User: The target is a PPOX class probable F420-dependent enzyme, Rv3369 family, from Actinomycetes.

Target sequence: MVTFEQTAQFRRRIADTIVWLTTVTSTGKPAPKPVWFVFDGESFLIFSEPGALKMKHIDANPNVALHFNIAPDGEDVLVVSGTAEVVPDVLPSTAPGYLDKYEAHYPRIGHDRDSVDATYSAAIRVTPTRSWGF

Starting Fv, numbered sequentially along each chain: VH: QVQLVQSGAEVKKPGSSVKVSCKAFGGTFSIYVFSWVRQAPGQGLEWMGRIIPTSGYANYAQKFQGRVTLIADKSTNTAYMELSSLRSEDTAVYYCAGRPTITTKYSPDIWGQGTMVTVSS VL: DIQMTQSPSSLSASVGDRVTITCRASQGVLKAVAWYQQKPEKAPKSLIYAASNLQSGVPSRFSGSGSGTDFTLTISSLQPEDFATYYCQQIFYLVHTFGGGTKVEIK

A model of the two together, with the target as the first chain:
Amino acid sequence: MVTFEQTAQFRRRIADTIVWLTTVTSTGKPAPKPVWFVFDGESFLIFSEPGALKMKHIDANPNVALHFNIAPDGEDVLVVSGTAEVVPDVLPSTAPGYLDKYEAHYPRIGHDRDSVDATYSAAIRVTPTRSWGF
Amino acid sequence: QVQLVQSGAEVKKPGSSVKVSCKAFGGTFSIYVFSWVRQAPGQGLEWMGRIIPTSGYANYAQKFQGRVTLIADKSTNTAYMELSSLRSEDTAVYYCAGRPTITTKYSPDIWGQGTMVTVSS
Amino acid sequence: DIQMTQSPSSLSASVGDRVTITCRASQGVLKAVAWYQQKPEKAPKSLIYAASNLQSGVPSRFSGSGSGTDFTLTISSLQPEDFATYYCQQIFYLVHTFGGGTKVEIK
């Protein structure tokens, strides 16, 4: 891992549909989950149901990793580590770029703008600190 | 530093509406979300709702759903709370409060001075 | 809307006493709890954010702790200027909720 920089690879990968958020459980175990995300130029924003286990994990231990799917040939590897915090008063519809990226998918998952805001009302901010990839 | 200045005291009759203003001075209006909190005489704080000024998205406590409307006017840096169908139990001091967004998480909350609304016949 | 049950509703204490105020949420709110001080005829003042972090300018005799459902505000050595009413608030859910308040009176 090296100090995080917004490389050309990173800038391309923020357009990906999902990233894998790995949190640490109360017993110190890694728990990866695929999540939707946006990057605001400094940090990631991820939205979750308030009762999801990842929320409790982050509240107890802020250390997280984000990794992207690799290309089918095993190339295009990018892993980012950082710290997560639960932040109030940030919603999917009010986060810059979130509607642009995801709103077209809402009907497919049985949602609209209002129901996504009500369901995924817990915001997680991940501040990157280190990364590696090829 | 941002200051919040609220409109003056009002006396209202039952069944009418009141609209309280909260003007922000000395800073960027859009880095805050604005909550409205009321306090009846001798009673505790009661959260009414919150508005995010960049989108106009508002969320209300169940008790006030259908009677309260929150508005943010970015062009005048002013938030508004309108409460309709007033009753005597709506007699209270009404506060606006600005909570920093995630980009300003260490900035203190800011509170208006309060607006007394009295509902009597 | 979730409830925040605050206790005690009032207390009397002497200057120098350790004061403890508790707040219980009806369901888990992680660390998304704030504490406020309110003096008569004044707007509330923020003391603590995220359960345990002191707001800028708040004296170090104030402290907060807790996560999940149980939260505590402590004043380690009560001062005359600490005569006030104290409120907890959860801000984890879309509808924020205040506790009922604790009036601290100086003997």
């Amino acid at each position: 891992m090296v100090t995080f920089e917004q490389t050309a690879q990173f800038r391309r990968r923020i357009a990906d549909t999902i990233v894998w958020l790995t949190t640490v459980t109360s017993t110190g175990k890694p728990a990866p989950k695929p999540v939707w995300f946006v990057f605001d130029g400094e940090s990631f924003l991820i939205f979750s149901e308030p009762g999801a286990l990842k929320m409790k994990h982050i509240d107890a231990n802020p250390n997280v990793a984000l990794h992207f799917n690799i290309a089918p040939d095993g190339e295009d590897v990018l892993v980012v580590s950082g710290t997560a915090e639960v932040v109030p008063d940030v919603l999917p519809s009010t986060a810059p770029g979130y509607l642009d990226k995801y709103e077209a998918h809402y009907p497919r998952i049985g949602h609209d703008r209002d129901s996504v805001d009500a369901t995924y009302s817990a915001a997680i901010r991940v501040t990157p600190t280190r990364s590696w990839g090829f | 530093q941002v200051q919040l200045v609220q409109s003056g005291a009002e006396v209202k009759k039952p069944g009418s509406s009141v609209k309280v203003s909260c003007k922000a001075f000395g800073g960027t209006f859009s880095i805050y979300v604005f909550s409205w909190v009321r306090q009846a005489p001798g009673q505790g704080l009661e959260w009414m709702g919150r508005i995010i000024p960049t989108s106009g998205y508002a969320n209300y406590a169940q008790k006030f759903q259908g009677r309260v409307t929150l508005i943010a006017d970015k062009s005048t840096n002013t938030a508004y709370m309108e409460l309709s169908s007033l009753r005597s139990e709506d007699t209270a001091v009404y506060y606006c409060a600005g909570r920093p967004t995630i980009t300003t998480k260490y900035s203190p909350d800011i509170w208006g001075q309060g607006t007394m609304v009295t509902v009597s016949s | 809307d979730i409830q925040m049950t605050q206790s005690p509703s009032s207390l009397s204490a002497s200057v120098g006493d350790r004061v403890t105020i508790t707040c219980r949420a009806s369901q888990g709110v992680l660390k998304a709890v704030a504490w406020y001080q309110q003096k008569p005829e004044k707007a509330p003042k923020s003391l603590i954010y995220a359960a345990s972090n002191l707001q800028s300018g708040v004296p170090s005799r104030f402290s907060g702790s807790g996560s999940g459902t149980d939260f505590t505000l402590t004043i380690s050595s009560l001062q005359p200027e600490d005569f006030a009413t104290y409120y907890c608030q959860q801000i984890f859910y879309l509808v924020h909720t205040f506790g009922g308040g604790t009036k601290v009176e100086i003997k």

No experiment stands behind the structures or binding outcomes here; all are predictions.

VH Ile102 grazes target Arg125. Does Ile102→Ala impair binding?

Reply: No; predicted binding is left intact. Ala102 hydrogen-bonds to Arg125 through its backbone, so the isoleucine side chain seems to add little. The starting Fv remains the working design.

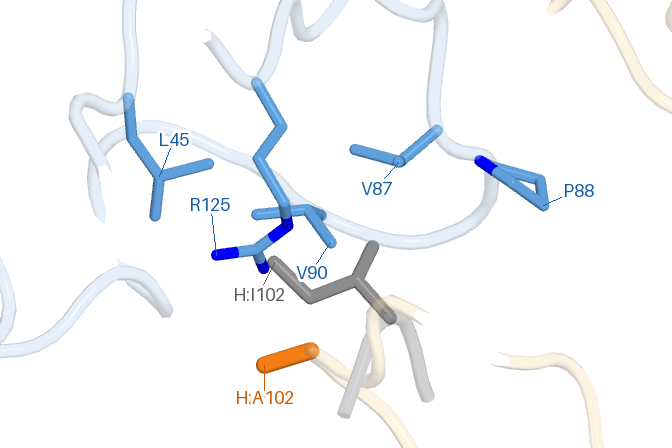
VH Ile102→Ala near target Pro88, Val90 and Arg125, with the old side chain gray, the new one orange and target residues blue. Dashes in these pictures mark polar contacts in a single prediction; only those that persist from model to model count as bonds in the text.

User: VL Tyr93 lies against target Pro50. Is the Tyr93→Ser variant a poorer binder than the working design?

Reply: Yes, a far poorer one in the prediction, with no reliable placement on the target. Aromatic rings stack well on proline, and serine probably offers too little surface to substitute.

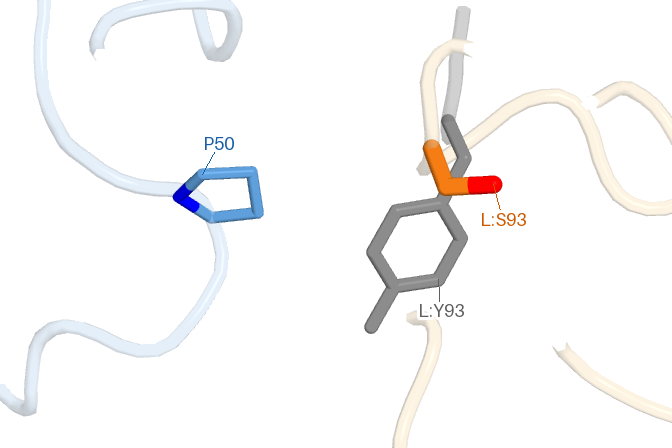
VL Tyr93→Ser with target Pro50.

User: VH Val33 rests against target Asp89. Is Val33→Lys a gain, a loss or neutral?

Reply: A large predicted loss, leaving the binding mode uncertain. Lysine might seem suited to an aspartate, but VH Arg50 and Arg99 already form salt bridges with Asp89. Another long, positive side chain may crowd them.

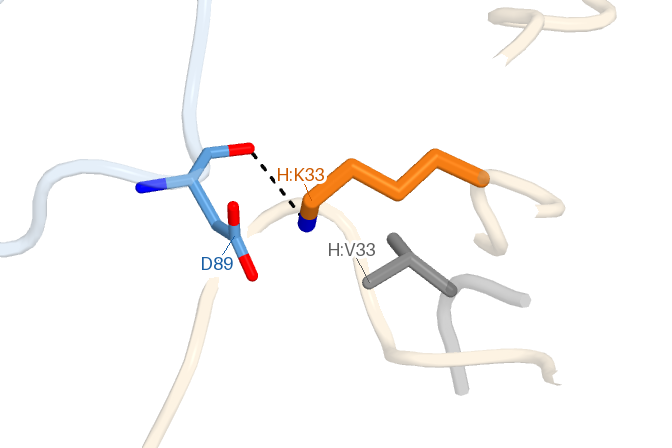
VH Val33→Lys with target Asp89.

User: VH Ile52 contacts target Thr94. Should Ile52→Val go into affinity maturation?

Reply: No; it is predicted to undermine binding severely, and no convincing complex emerges. Valine is only one carbon smaller, which suggests this contact needs isoleucine's reach.

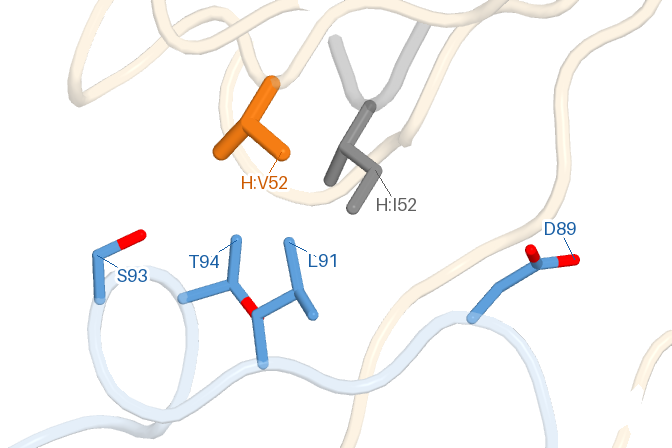
VH Ile52→Val near target Leu91 and Thr94.

User: True or false: VH Ile52→Leu, at that same contact with Thr94, strengthens binding.

Reply: False; predicted binding weakens, though less than with valine. Leu52 touches target Leu91 and Thr94. Elsewhere, VH Ile102 gains target Pro96, VL Leu94 gains Ala118 and VL His96 hydrogen-bonds to Asp89, while VL Phe92 loses Ala122. The added contacts do not explain the decline; isoleucine's branching may matter along with its size.

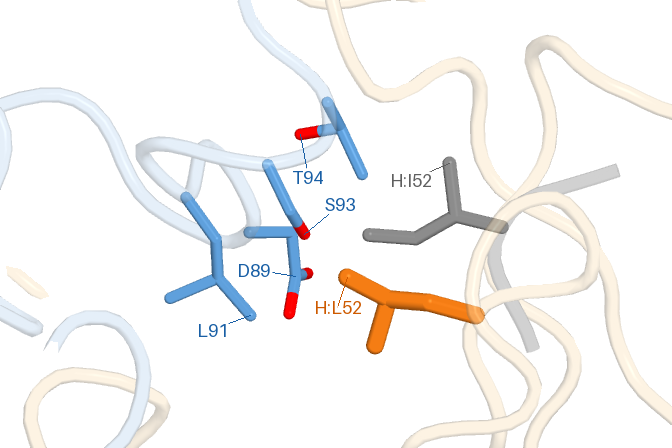
VH Ile52→Leu near target Leu91 and Thr94.

User: VH Thr101 has no consistent contact with the target. Does Thr101→Tyr impair binding?

Reply: No; computed binding is about the same. The ring reaches target Asp89 and Thr94, so there is apparently room for it, but no clear benefit. The working design stays unchanged.

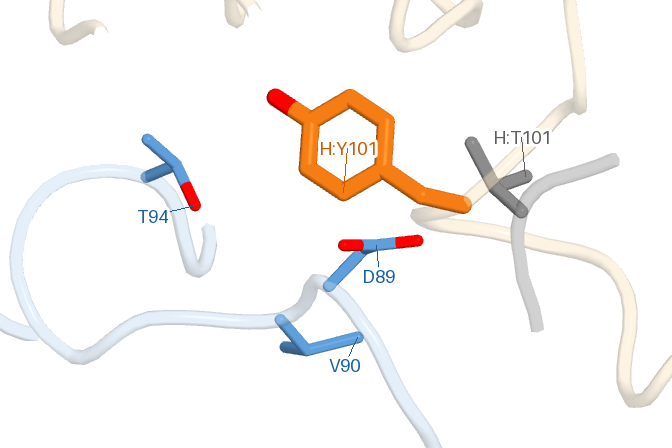
VH Thr101→Tyr near target Asp89, Val90 and Thr94.

User: VL Leu94 sits against target Leu91 and Ser121. Is the Leu94→Tyr variant a poorer binder?

Reply: Yes, it is predicted to be much poorer, with no dependable docking. Leucine makes a natural nonpolar partner for Leu91, and a longer, rigid ring with a hydroxyl may not fit there.

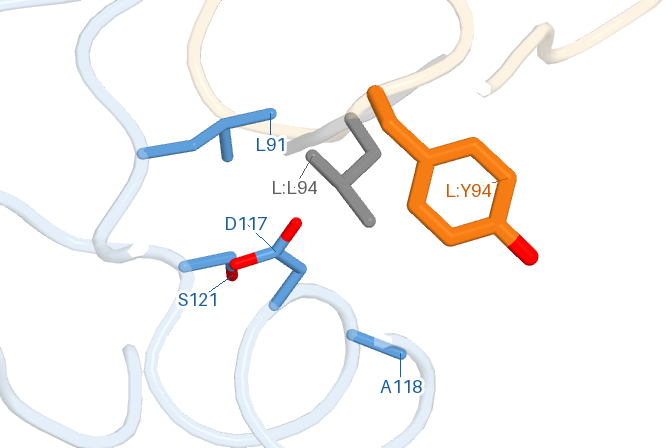
VL Leu94→Tyr near target Leu91, Ala118 and Ser121.

User: Back at VL Tyr93, which covers target Pro50, how would you label Tyr93→Val: gain, loss or neutral?

Reply: Loss, and a large one in the model, which cannot place this variant reliably. As with serine, the side chain may be too short to cover the proline, even though this one is nonpolar.

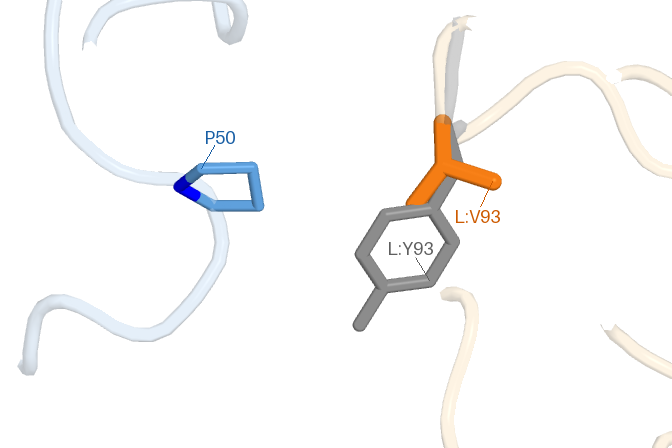
VL Tyr93→Val with target Pro50.

User: Should VL Tyr93→Leu, again facing Pro50, go into the maturation round?

Reply: No; predicted binding falls sharply, again without a trustworthy complex. Serine, valine and leucine all fare badly, pointing to a need for tyrosine's flat ring, although its hydroxyl could also matter.

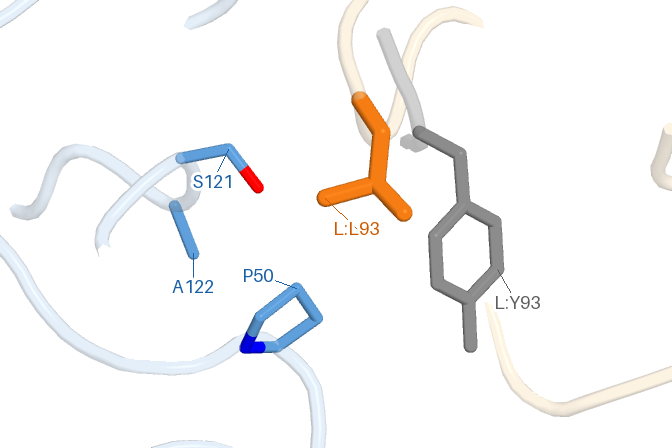
VL Tyr93→Leu near target Pro50, Ser121 and Ala122.

User: VL Leu30 contacts target Met55, Lys56 and Asp59. True or false: Leu30→Val strengthens binding.

Reply: True, predicted binding improves. Val30 keeps Met55 and Asp59, gives up Lys56 and picks up target Val86. Neighboring VL Lys31 trades its packing against Asp59 for a salt bridge, and VL Leu94 gains target Ala118. The shorter side chain may let the loop settle more favorably against the helix carrying Asp59. This becomes the working design.

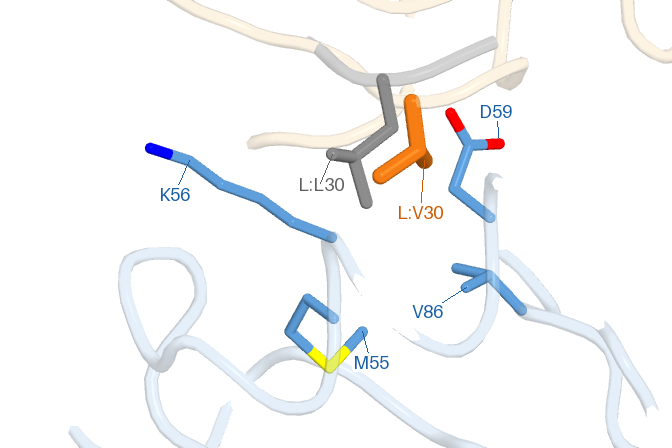
VL Leu30→Val among target Met55, Lys56, Asp59 and Val86.

User: Does VH Val33→His, replacing the valine against target Asp89, impair binding?

Reply: Yes, heavily, according to the prediction, and the variant finds no well-defined position. Histidine and lysine are both larger and more polar than valine, so this spot likely needs something compact and nonpolar.

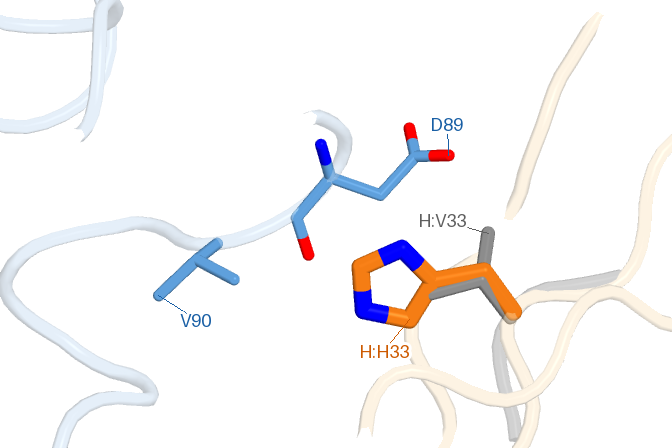
VH Val33→His near target Asp89 and Val90, with the variant overlaid on the earlier design's pose.

User: VH Ile102 now makes no lasting target contact. Is the Ile102→Leu variant a poorer binder than the working design?

Reply: No, it is predicted to be a better one. Leu102 only brushes target Thr94, and VL Leu94 loses target Ala118, so the contacts do not explain the gain. The mutation joins VL Val30 in the working design.

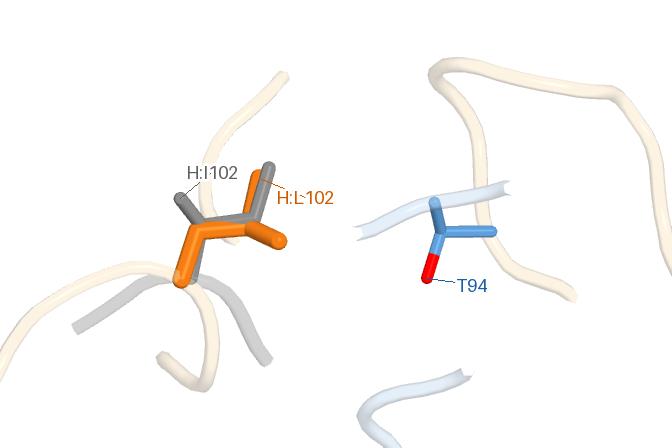
VH Ile102→Leu with target Thr94.

User: VH Arg50 forms a salt bridge with target Asp89. Is Arg50→Glu a gain, a loss or neutral?

Reply: A large computed loss, with no credible bound arrangement. Glutamate removes the positive partner and would put a negative charge beside Asp89, probably turning attraction into repulsion.

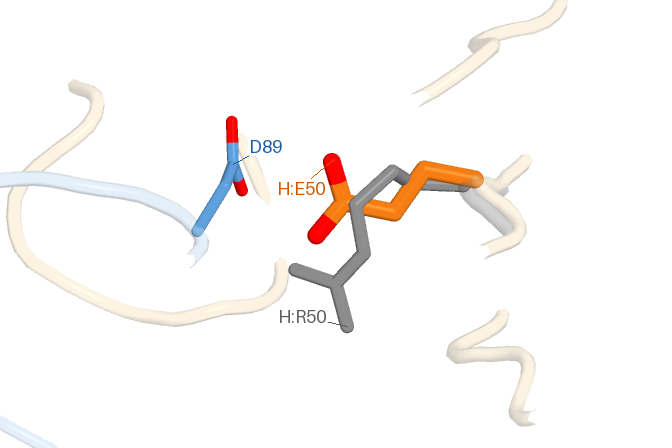
VH Arg50→Glu near target Asp89, with the variant overlaid on the earlier design's pose.

User: VL Ile91 leans on target Pro88. Should Ile91→Tyr go into the maturation round?

Reply: No; it is expected to weaken binding. Tyr91 still meets Pro88. VH Arg99 gains packing and a backbone hydrogen bond with that proline, and VH Leu102 reaches target Pro96. However, VH Thr101 loses Asp89, VH Thr104 loses Arg125 and VL Val30 loses Val86. The bulkier ring may shift the surrounding loops, so facing a proline does not always call for an aromatic residue.

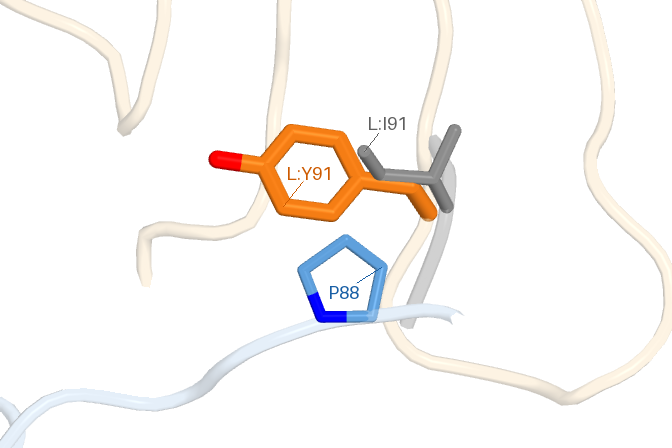
VL Ile91→Tyr with target Pro88.

User: In the working design, VH Thr101 now touches target Asp89. True or false: Thr101→Val strengthens binding.

Reply: True, modelled binding improves. Val101 lightly skims target Pro88, Asp89 and Val90, while VH Leu102 gains Val90 and VH Thr104 loses Arg125. Swapping a hydroxyl for a methyl keeps the shape and may suit this partly nonpolar loop. Tyrosine's earlier neutral result suggests bulk is not what helps. The working design takes on this mutation too.

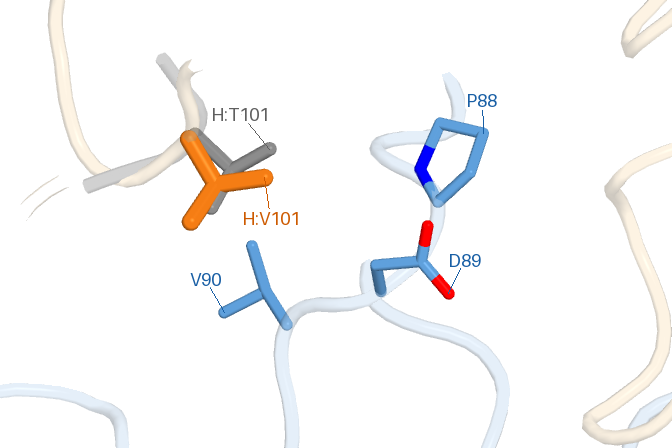
VH Thr101→Val beside target Pro88, Asp89 and Val90.

User: VL Lys31 holds target Asp59 through a salt bridge and hydrogen bonds involving both backbones. Does Lys31→Phe impair binding?

Reply: Yes, predicted binding is badly impaired, and no reliable complex forms. Phenylalanine cannot pair with the aspartate's charge, and its ring may also disturb the backbone bonding.

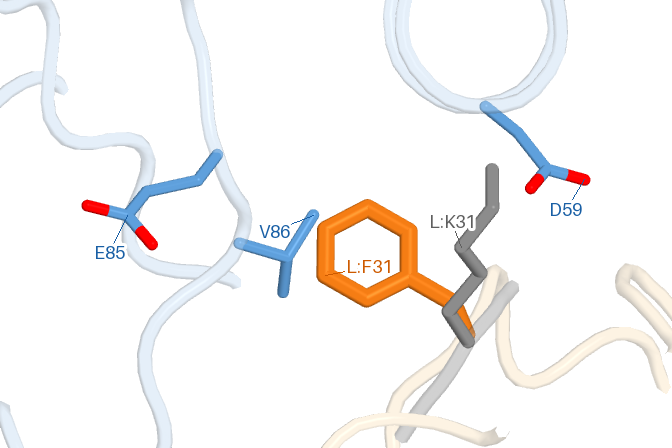
VL Lys31→Phe near target Asp59, Glu85 and Val86.

User: VL Val30 now contacts target Asp59 and Val86. Is the Val30→Leu variant a poorer binder?

Reply: Yes, a poorer binder in the prediction. Leucine returns to target Met55, Lys56 and Asp59 but misses Val86. VL Lys31 packs against Asp59 again, and VL Phe92 loses Met55. This reversal suggests valine's compact fit still helps with both VH mutations present, so Val30 stays.

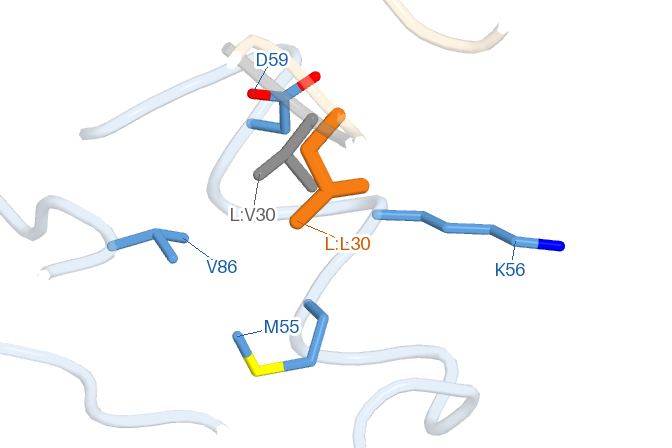
VL Val30→Leu among target Met55, Lys56, Asp59 and Val86.

User: Which design is best overall?

Reply: The one carrying VL Leu30→Val + VH Ile102→Leu + VH Thr101→Val. It is predicted to bind far better than the starting Fv, with a confidently modelled interface.

Its sequence: VH: QVQLVQSGAEVKKPGSSVKVSCKAFGGTFSIYVFSWVRQAPGQGLEWMGRIIPTSGYANYAQKFQGRVTLIADKSTNTAYMELSSLRSEDTAVYYCAGRPVLTTKYSPDIWGQGTMVTVSS VL: DIQMTQSPSSLSASVGDRVTITCRASQGVVKAVAWYQQKPEKAPKSLIYAASNLQSGVPSRFSGSGSGTDFTLTISSLQPEDFATYYCQQIFYLVHTFGGGTKVEIK

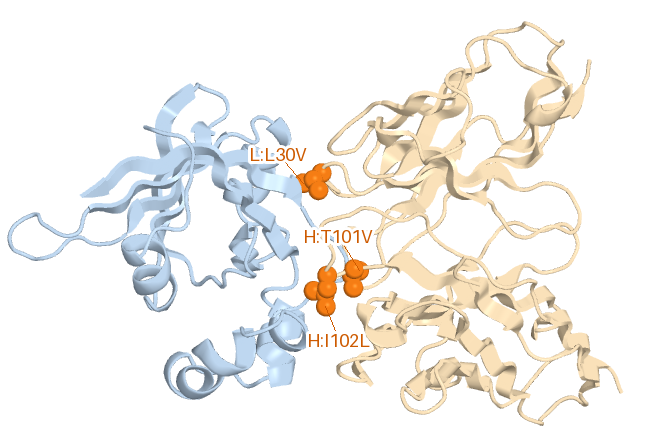
The whole final complex, with the target pale blue, the binder pale orange and side chains that differ from the start as orange spheres.

User: What does this target want from a binder?

Reply: The predictions favor positive partners for two target aspartates. Asp89 takes salt bridges from VH Arg50 and Arg99 and a hydrogen bond from VL His96, with compact VH Val33 alongside. Asp59 takes a salt bridge from VL Lys31 and a hydrogen bond from VL Ser67.

Around these, they favor closely fitting, largely nonpolar side chains: VL Tyr93 on target Pro50, VL Ile91 on Pro88, VL Leu94 and VH Ile52 on Leu91, and VL Val30 by Val86. VL Phe92, never varied, spans target Pro50, Met55, Val86 and Ala122. VH 101 and 102 are more tolerant, with valine and leucine preferred near target Val90.

The predictions argue against removing or reversing the charges at VH 50 and VL 31, adding bulk at VH 33 or VL 30, 91 and 94, and giving up the ring at VL 93 or the isoleucine at VH 52. Fit appears to matter more than extra contact.